# Variants of a minibinder against a Bacillaceae DUF3006 protein

The starting design is a 92-residue minibinder that lays two helices against a DUF3006 domain-containing protein from Bacillaceae.

Target sequence: MKGYLDRIEDDKYAVILVEEIGKEYVLSKDQLPDGSSIHSYFDVKIEDDRITSLTLDEKTSISEQQKVDSMMAKLRSKSKGSKFSKK

Starting binder sequence: GPPLMQVFEDPRRRRVVVVLRGRNIREIKLLRRVARVLDKLFGELESRGLARVEVRRGKDEFIANVYLETDEVYREFARLAQYLAEIVAEEQ

The structures and binding effects described here are a prediction model's estimates, presumably reasonable, and none has been measured.

At the centre of the interface, binder Val34, Val37 and Leu41 in the first helix and Leu80 and Leu84 in the second cover a hydrophobic stretch of target helix formed by Val68, Met71, Met72 and Leu75. To one side, binder Leu45, Leu50, Val73 and Leu80 gather around Phe84 in a target loop. To the other, binder Ile25 and Ile28 meet target Glu19, while binder Arg32 lies across the target's strand residues Tyr4 and Leu17.

## Trial 1: I87T

I87T leaves predicted affinity about level with the starting design, which remains the current lead. Binder Ile87, in the second helix, rests against target Lys74. The smaller, polar threonine only grazes that lysine, and binder Val34 loses contact with target Met71, but neither loss carries an evident cost.

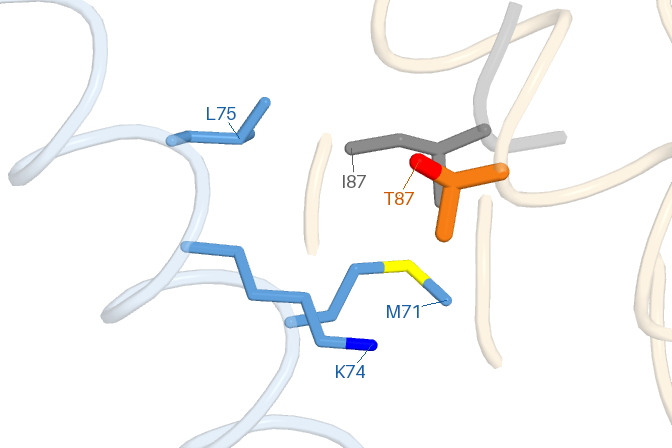
I87T, with the old side chain in gray, the new one in orange, and target Met71, Lys74 and Leu75 in blue. Here and below, any dashes link polar atoms that lie close in one sampled model; the text goes by what most predictions agree on, which may be fewer bonds.

## Trial 2: R32L+E76I

The predicted effect of R32L+E76I is strongly negative, and the pair is dropped. In the current lead, binder Arg32 covers target Tyr4 and Leu17, and Glu76, in the binder's second helix, touches target Ser82 and Phe84. With both charged residues turned hydrophobic, the binder cannot be placed reliably. There are thus no new contacts to interpret, and either change could be responsible.

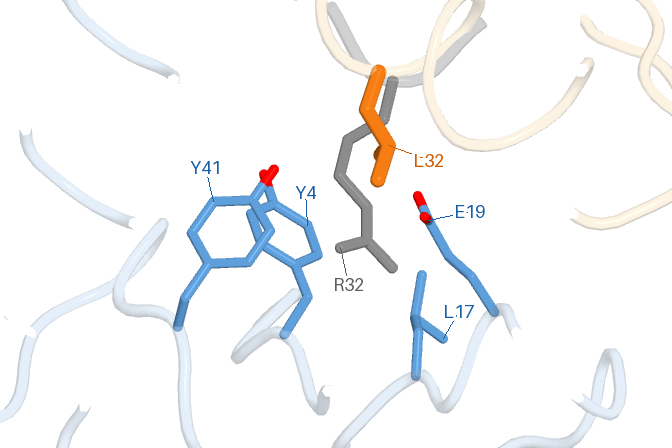
R32L, with the variant superimposed on the earlier design's pose, near target Tyr4, Leu17, Glu19 and Tyr41.

## Trial 3: I25L+Y83N

With I25L+Y83N, computed binding goes up sharply, and this variant becomes the current lead. Leu25, in the binder's first helix, keeps isoleucine's contact with target Glu19 and also reaches Glu20. In the second helix, binder Tyr83 lies against target Leu75 and Lys78; asparagine gives up Leu75, keeps Lys78 and forms a hydrogen bond to Ser79.

Elsewhere, binder Arg33, Phe77 and Glu86 gain contacts with target Met71, Phe84 and Lys78, respectively. Removing the bulky ring may let the helices settle more snugly, although the two changes cannot be credited separately.

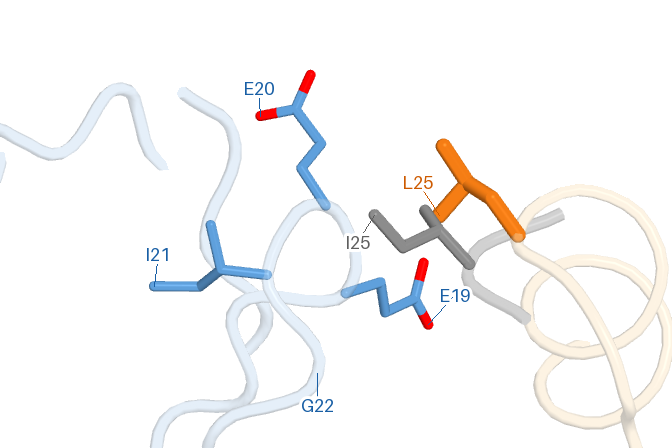
I25L beside target Glu19, Glu20, Ile21 and Gly22.

## Trial 4: L45V

L45V makes no appreciable difference to computed binding and is not kept. At this position in the first helix, valine still reaches target Phe84 as leucine does, and binder Leu41 gains a contact with target Leu75. A somewhat shorter hydrophobic side chain appears sufficient.

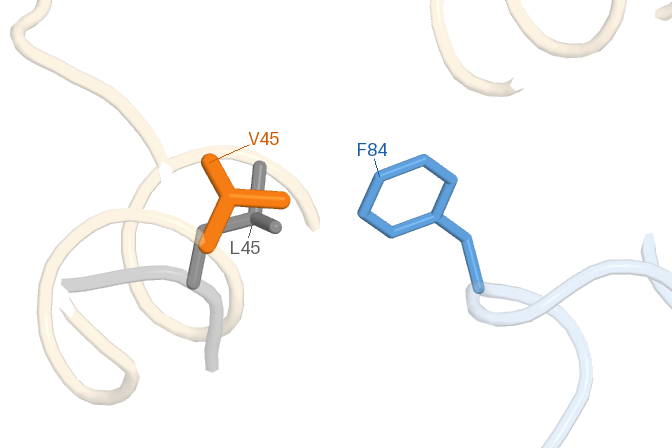
L45V next to target Phe84.

## Trial 5: N83D

Predicted affinity holds steady with N83D, so the current lead keeps Asn83. Aspartate has nearly the same shape and preserves both the contact with target Lys78 and the hydrogen bond to Ser79. Its negative charge brings no evident benefit, despite the nearby lysine.

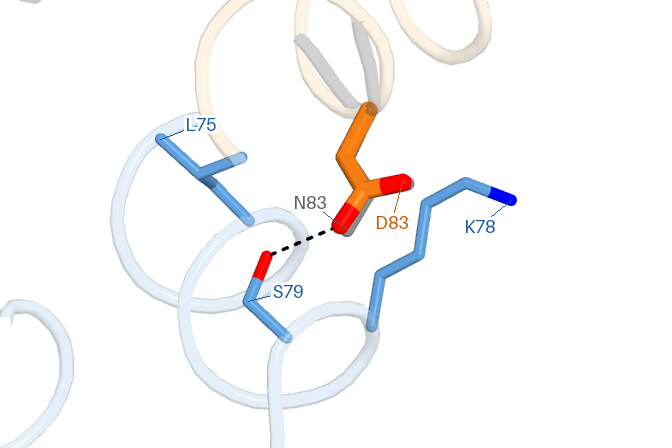
N83D with target Leu75, Lys78 and Ser79.

## Trial 6: F77W

The predicted effect of F77W is neutral, and the change is set aside. Both aromatic side chains meet target Phe84 from the binder's second helix, and the variant adds a contact between binder Leu41 and target Leu75. There seems to be room for the larger ring, but it finds no new partner itself.

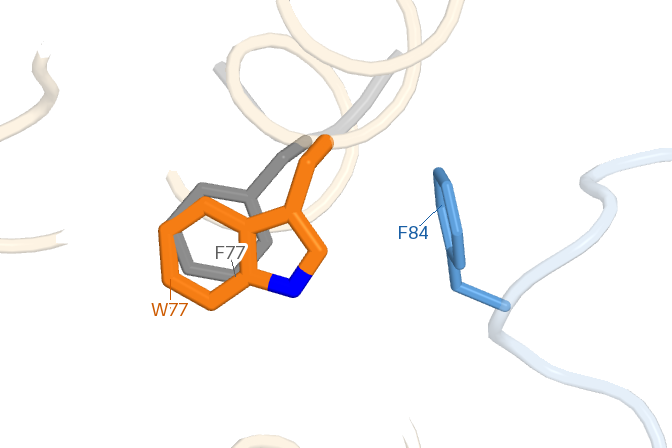
F77W alongside target Phe84.

## Trial 7: K59V

The modelled interface improves greatly with K59V, which joins I25L+Y83N in the current lead. Lys59, in a binder loop, touches only target Gly22. Valine nestles against Leu17, Glu19, Gly22, Lys23 and Glu24, on the target's strands and the turn between them. Binder Arg36 also gains target Tyr4, and binder Arg57 comes against target Arg7 despite their like charges, while binder Arg33 loses target Met71.

A compact, branched side chain probably fits this surface better than a flexible lysine, whose charge is costly to bury. Even charged target residues offer carbon atoms for such packing.

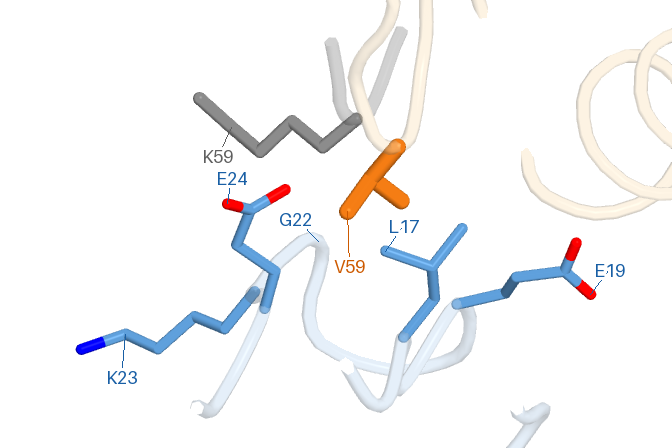
K59V among target Leu17, Glu19, Gly22, Lys23 and Glu24.

## Trial 8: R32K+I87V

Predicted affinity is much lower with R32K+I87V, and neither change is carried forward. In the current lead, binder Arg32 forms a salt bridge with target Glu19; lysine retains target Tyr4 and Leu17 but lacks that bridge. Binder Ile87 now touches target Lys74, Leu75 and Lys78, and the shorter valine misses Leu75. Binder Arg36 and Val59 also lose target Tyr4 and Glu19, respectively, though binder Val73 gains target Phe84.

The earlier tolerance of threonine at position 87 casts suspicion on the loss of arginine's longer reach, but that trial involves a different lead and cannot settle the matter.

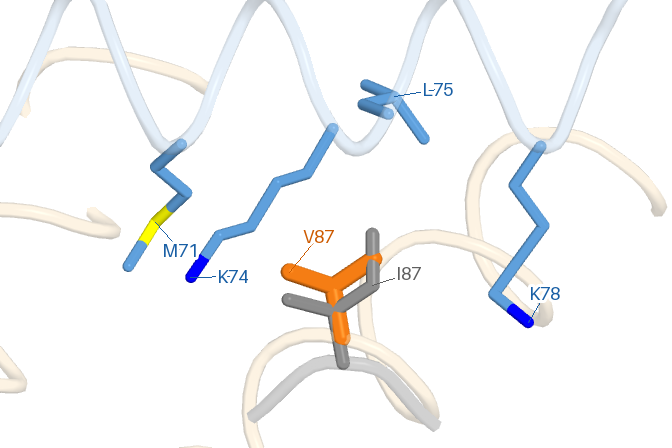
I87V facing target Met71, Lys74, Leu75 and Lys78.

## Trial 9: F77Y

F77Y leaves computed binding essentially unchanged, and the binder keeps Phe77. Phenylalanine sits against target Phe84, whereas tyrosine, with its added hydroxyl, hardly reaches it. This suggests that the contact between these two rings contributes little.

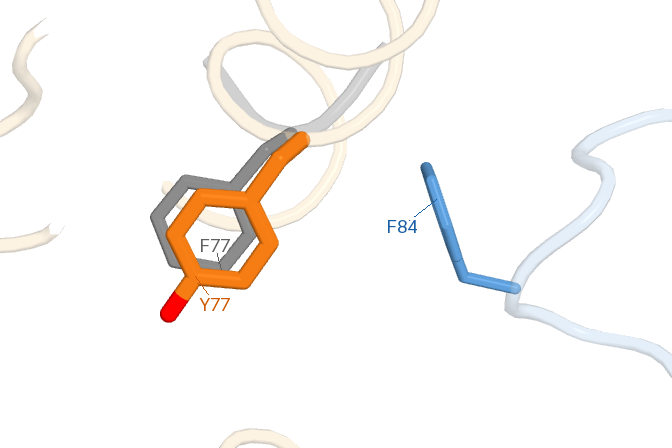
F77Y near target Phe84.

## Trial 10: R48D

With R48D, the modelled interface is neither better nor worse, so the current lead stands. Arg48, in the binder's first helix, only brushes target Lys83 and Phe84. Aspartate instead forms a salt bridge with target Lys87. That is the last residue of the target chain, where mobility and competing water may make an ion pair worth little.

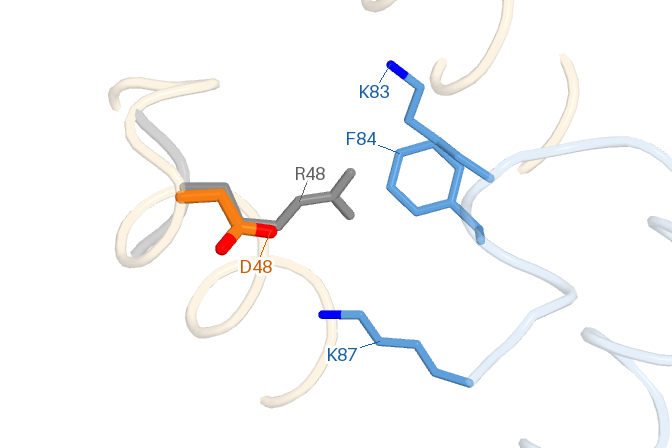
R48D with target Lys83, Phe84 and Lys87.

## Trial 11: I28K+V37Y

Computed binding goes down with I28K+V37Y, and the pair is not adopted. Both changes lie in the binder's first helix. Lys28 maintains isoleucine's contact with target Glu19 and adds a hydrogen bond to its backbone. Binder Val37 sits on target Met71 and Met72, whereas tyrosine meets Met72 and Leu75.

Binder Lys40 and Leu41 both lose target Met72, and binder Arg36 loses target Tyr4. A large ring may disturb the close fit at the centre, though its effect is not isolated here.

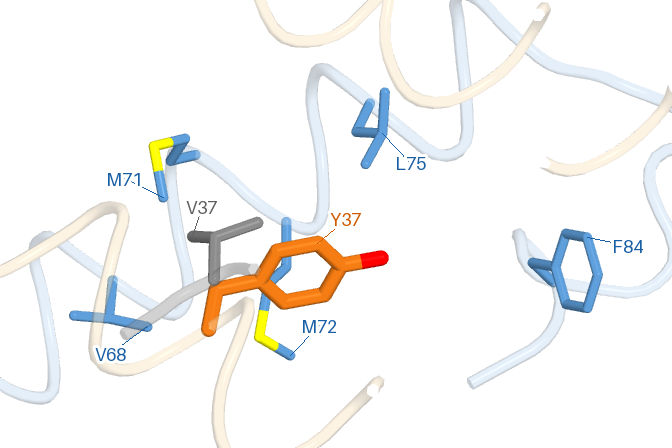
V37Y amid target Val68, Met71, Met72, Leu75 and Phe84.

## Trial 12: L25S+N83D

L25S+N83D has a negative predicted effect and is discarded. Binder Ser25 forms a hydrogen bond to target Glu19 in place of leucine's packing against Glu19 and Glu20. Binder Arg32 loses both target Leu17 and its salt bridge to Glu19, and binder Arg36 loses target Tyr4. Binder Asp83 keeps asparagine's contacts and is neutral alone in trial 5, so the small, polar serine is the likelier cause.

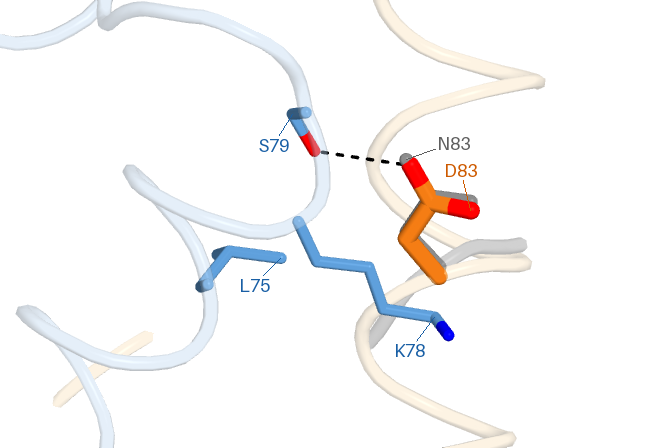
N83D, one change of the pair, beside target Leu75, Lys78 and Ser79.

## Trial 13: L41I+L80F

Predicted affinity stays about the same with L41I+L80F, and the current lead retains both leucines. Binder Leu41 presses against target Met72, while isoleucine only skims Met72 and Leu75. Binder Phe80 keeps leucine's contacts with target Leu75 and Phe84 and adds Ser79. A small loss and a small gain may cancel, or both changes may simply be tolerated.

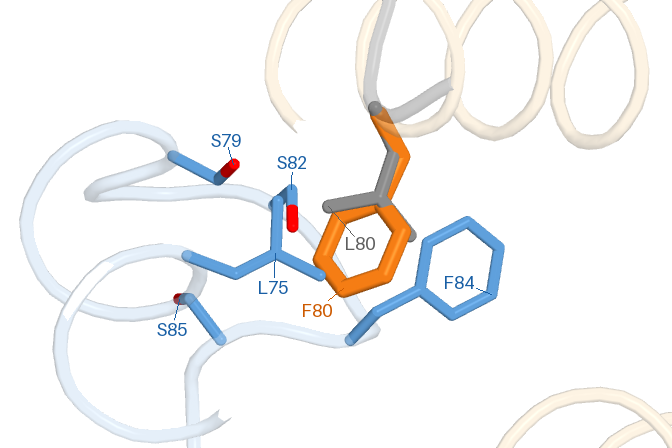
L80F among target Leu75, Ser79, Ser82, Phe84 and Ser85.

## Trial 14: V59F+I87Y

The modelled interface deteriorates severely with V59F+I87Y, and the current lead is unchanged. Binder Phe59 holds target Glu19 and Gly22 but loses valine's contacts with Leu17, Lys23 and Glu24. Binder Arg36 and Arg57 also part from target Tyr4 and Arg7. Binder Tyr87 retains isoleucine's partners and adds a hydrogen bond to the backbone of target Lys74.

The pattern largely undoes the contacts gained with K59V, suggesting that phenylalanine is too bulky for the loop site, although a cost from Tyr87 cannot be excluded.

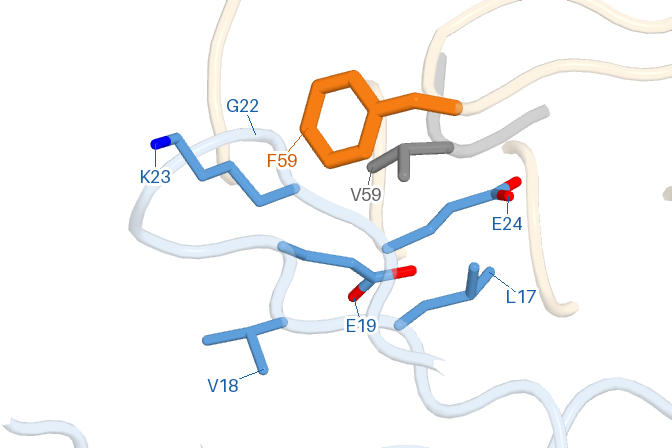
V59F against the target segment from Leu17 to Glu24, including Glu19 and Gly22.

## Trial 15: N83D

N83D, now on a lead containing Val59, has no clear predicted effect and is not kept. Like asparagine, aspartate touches target Lys78 and bonds to Ser79, while binder Phe77 loses target Phe84 without apparent penalty. This strengthens the inference that L25S accounts for the decline in trial 12.

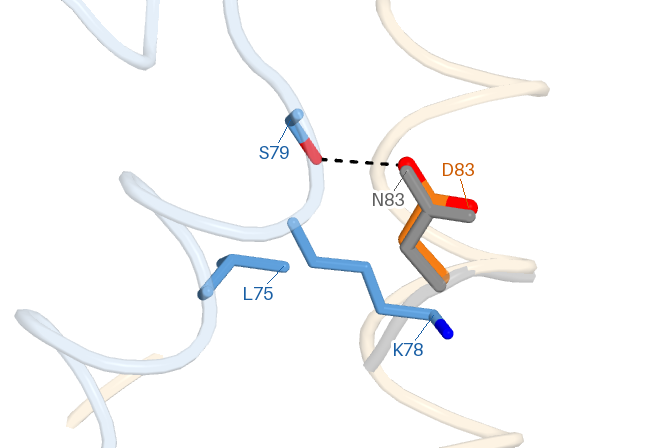
N83D next to target Leu75, Lys78 and Ser79.

## Trial 16: I28R

Computed binding remains level with I28R, so the binder keeps Ile28. Arginine preserves the contact with target Glu19, adds a hydrogen bond to its backbone and reaches Gly22. These extra contacts bring no evident advantage. Tolerance of a long, positive side chain here does point toward V37Y as the damaging change in trial 11.

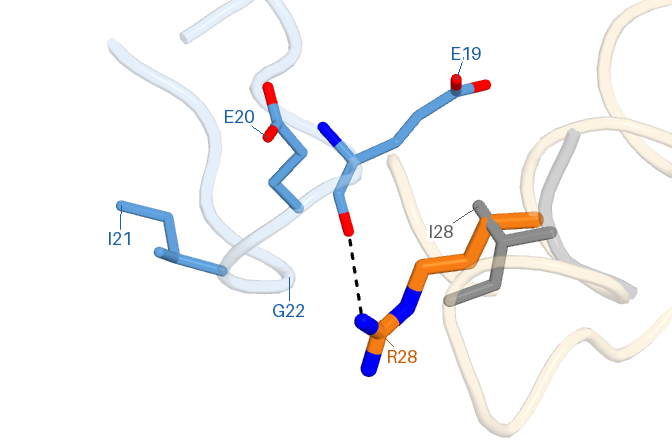
I28R near target Glu19, Glu20, Ile21 and Gly22.

## The final design: I25L+K59V+Y83N

The best design of the series comes from trial 7. It carries I25L+K59V+Y83N, its interface is confidently modelled, and its predicted affinity is far higher than that of the start.

Final binder sequence: GPPLMQVFEDPRRRRVVVVLRGRNLREIKLLRRVARVLDKLFGELESRGLARVEVRRGVDEFIANVYLETDEVYREFARLAQNLAEIVAEEQ

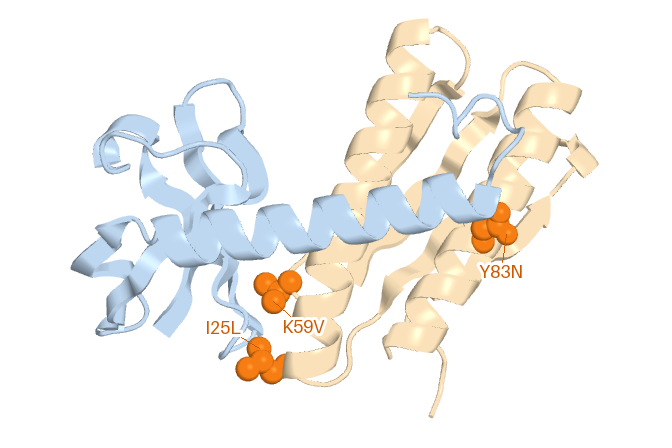
The whole final complex, with the target in pale blue, the binder in pale orange, and the side chains changed by I25L+K59V+Y83N as orange spheres.

## What this target wants from a binder

The predictions favor a hydrophobic centre, with binder Val34, Val37, Leu41, Leu80 and Leu84 covering target Met71, Met72 and Leu75, and binder Leu45 and Leu80 meeting target Phe84. At the target's strands and Glu19 loop, they favor compact valine at binder position 59, the only large gain traced to a single change. They also favor leucine at 25 and arginine at 32, which spans target Tyr4 and Leu17 while pairing with Glu19. At binder position 83, either asparagine or aspartate supplies a short hydrogen-bonding partner for target Ser79.

Binder positions 28, 45, 48 and 77 accept the single changes tried, without predicted gain. The changes to avoid appear to be bulky aromatics at 37 and 59, serine at 25 and replacement of Arg32, with the caution that each was tried only alongside a second change.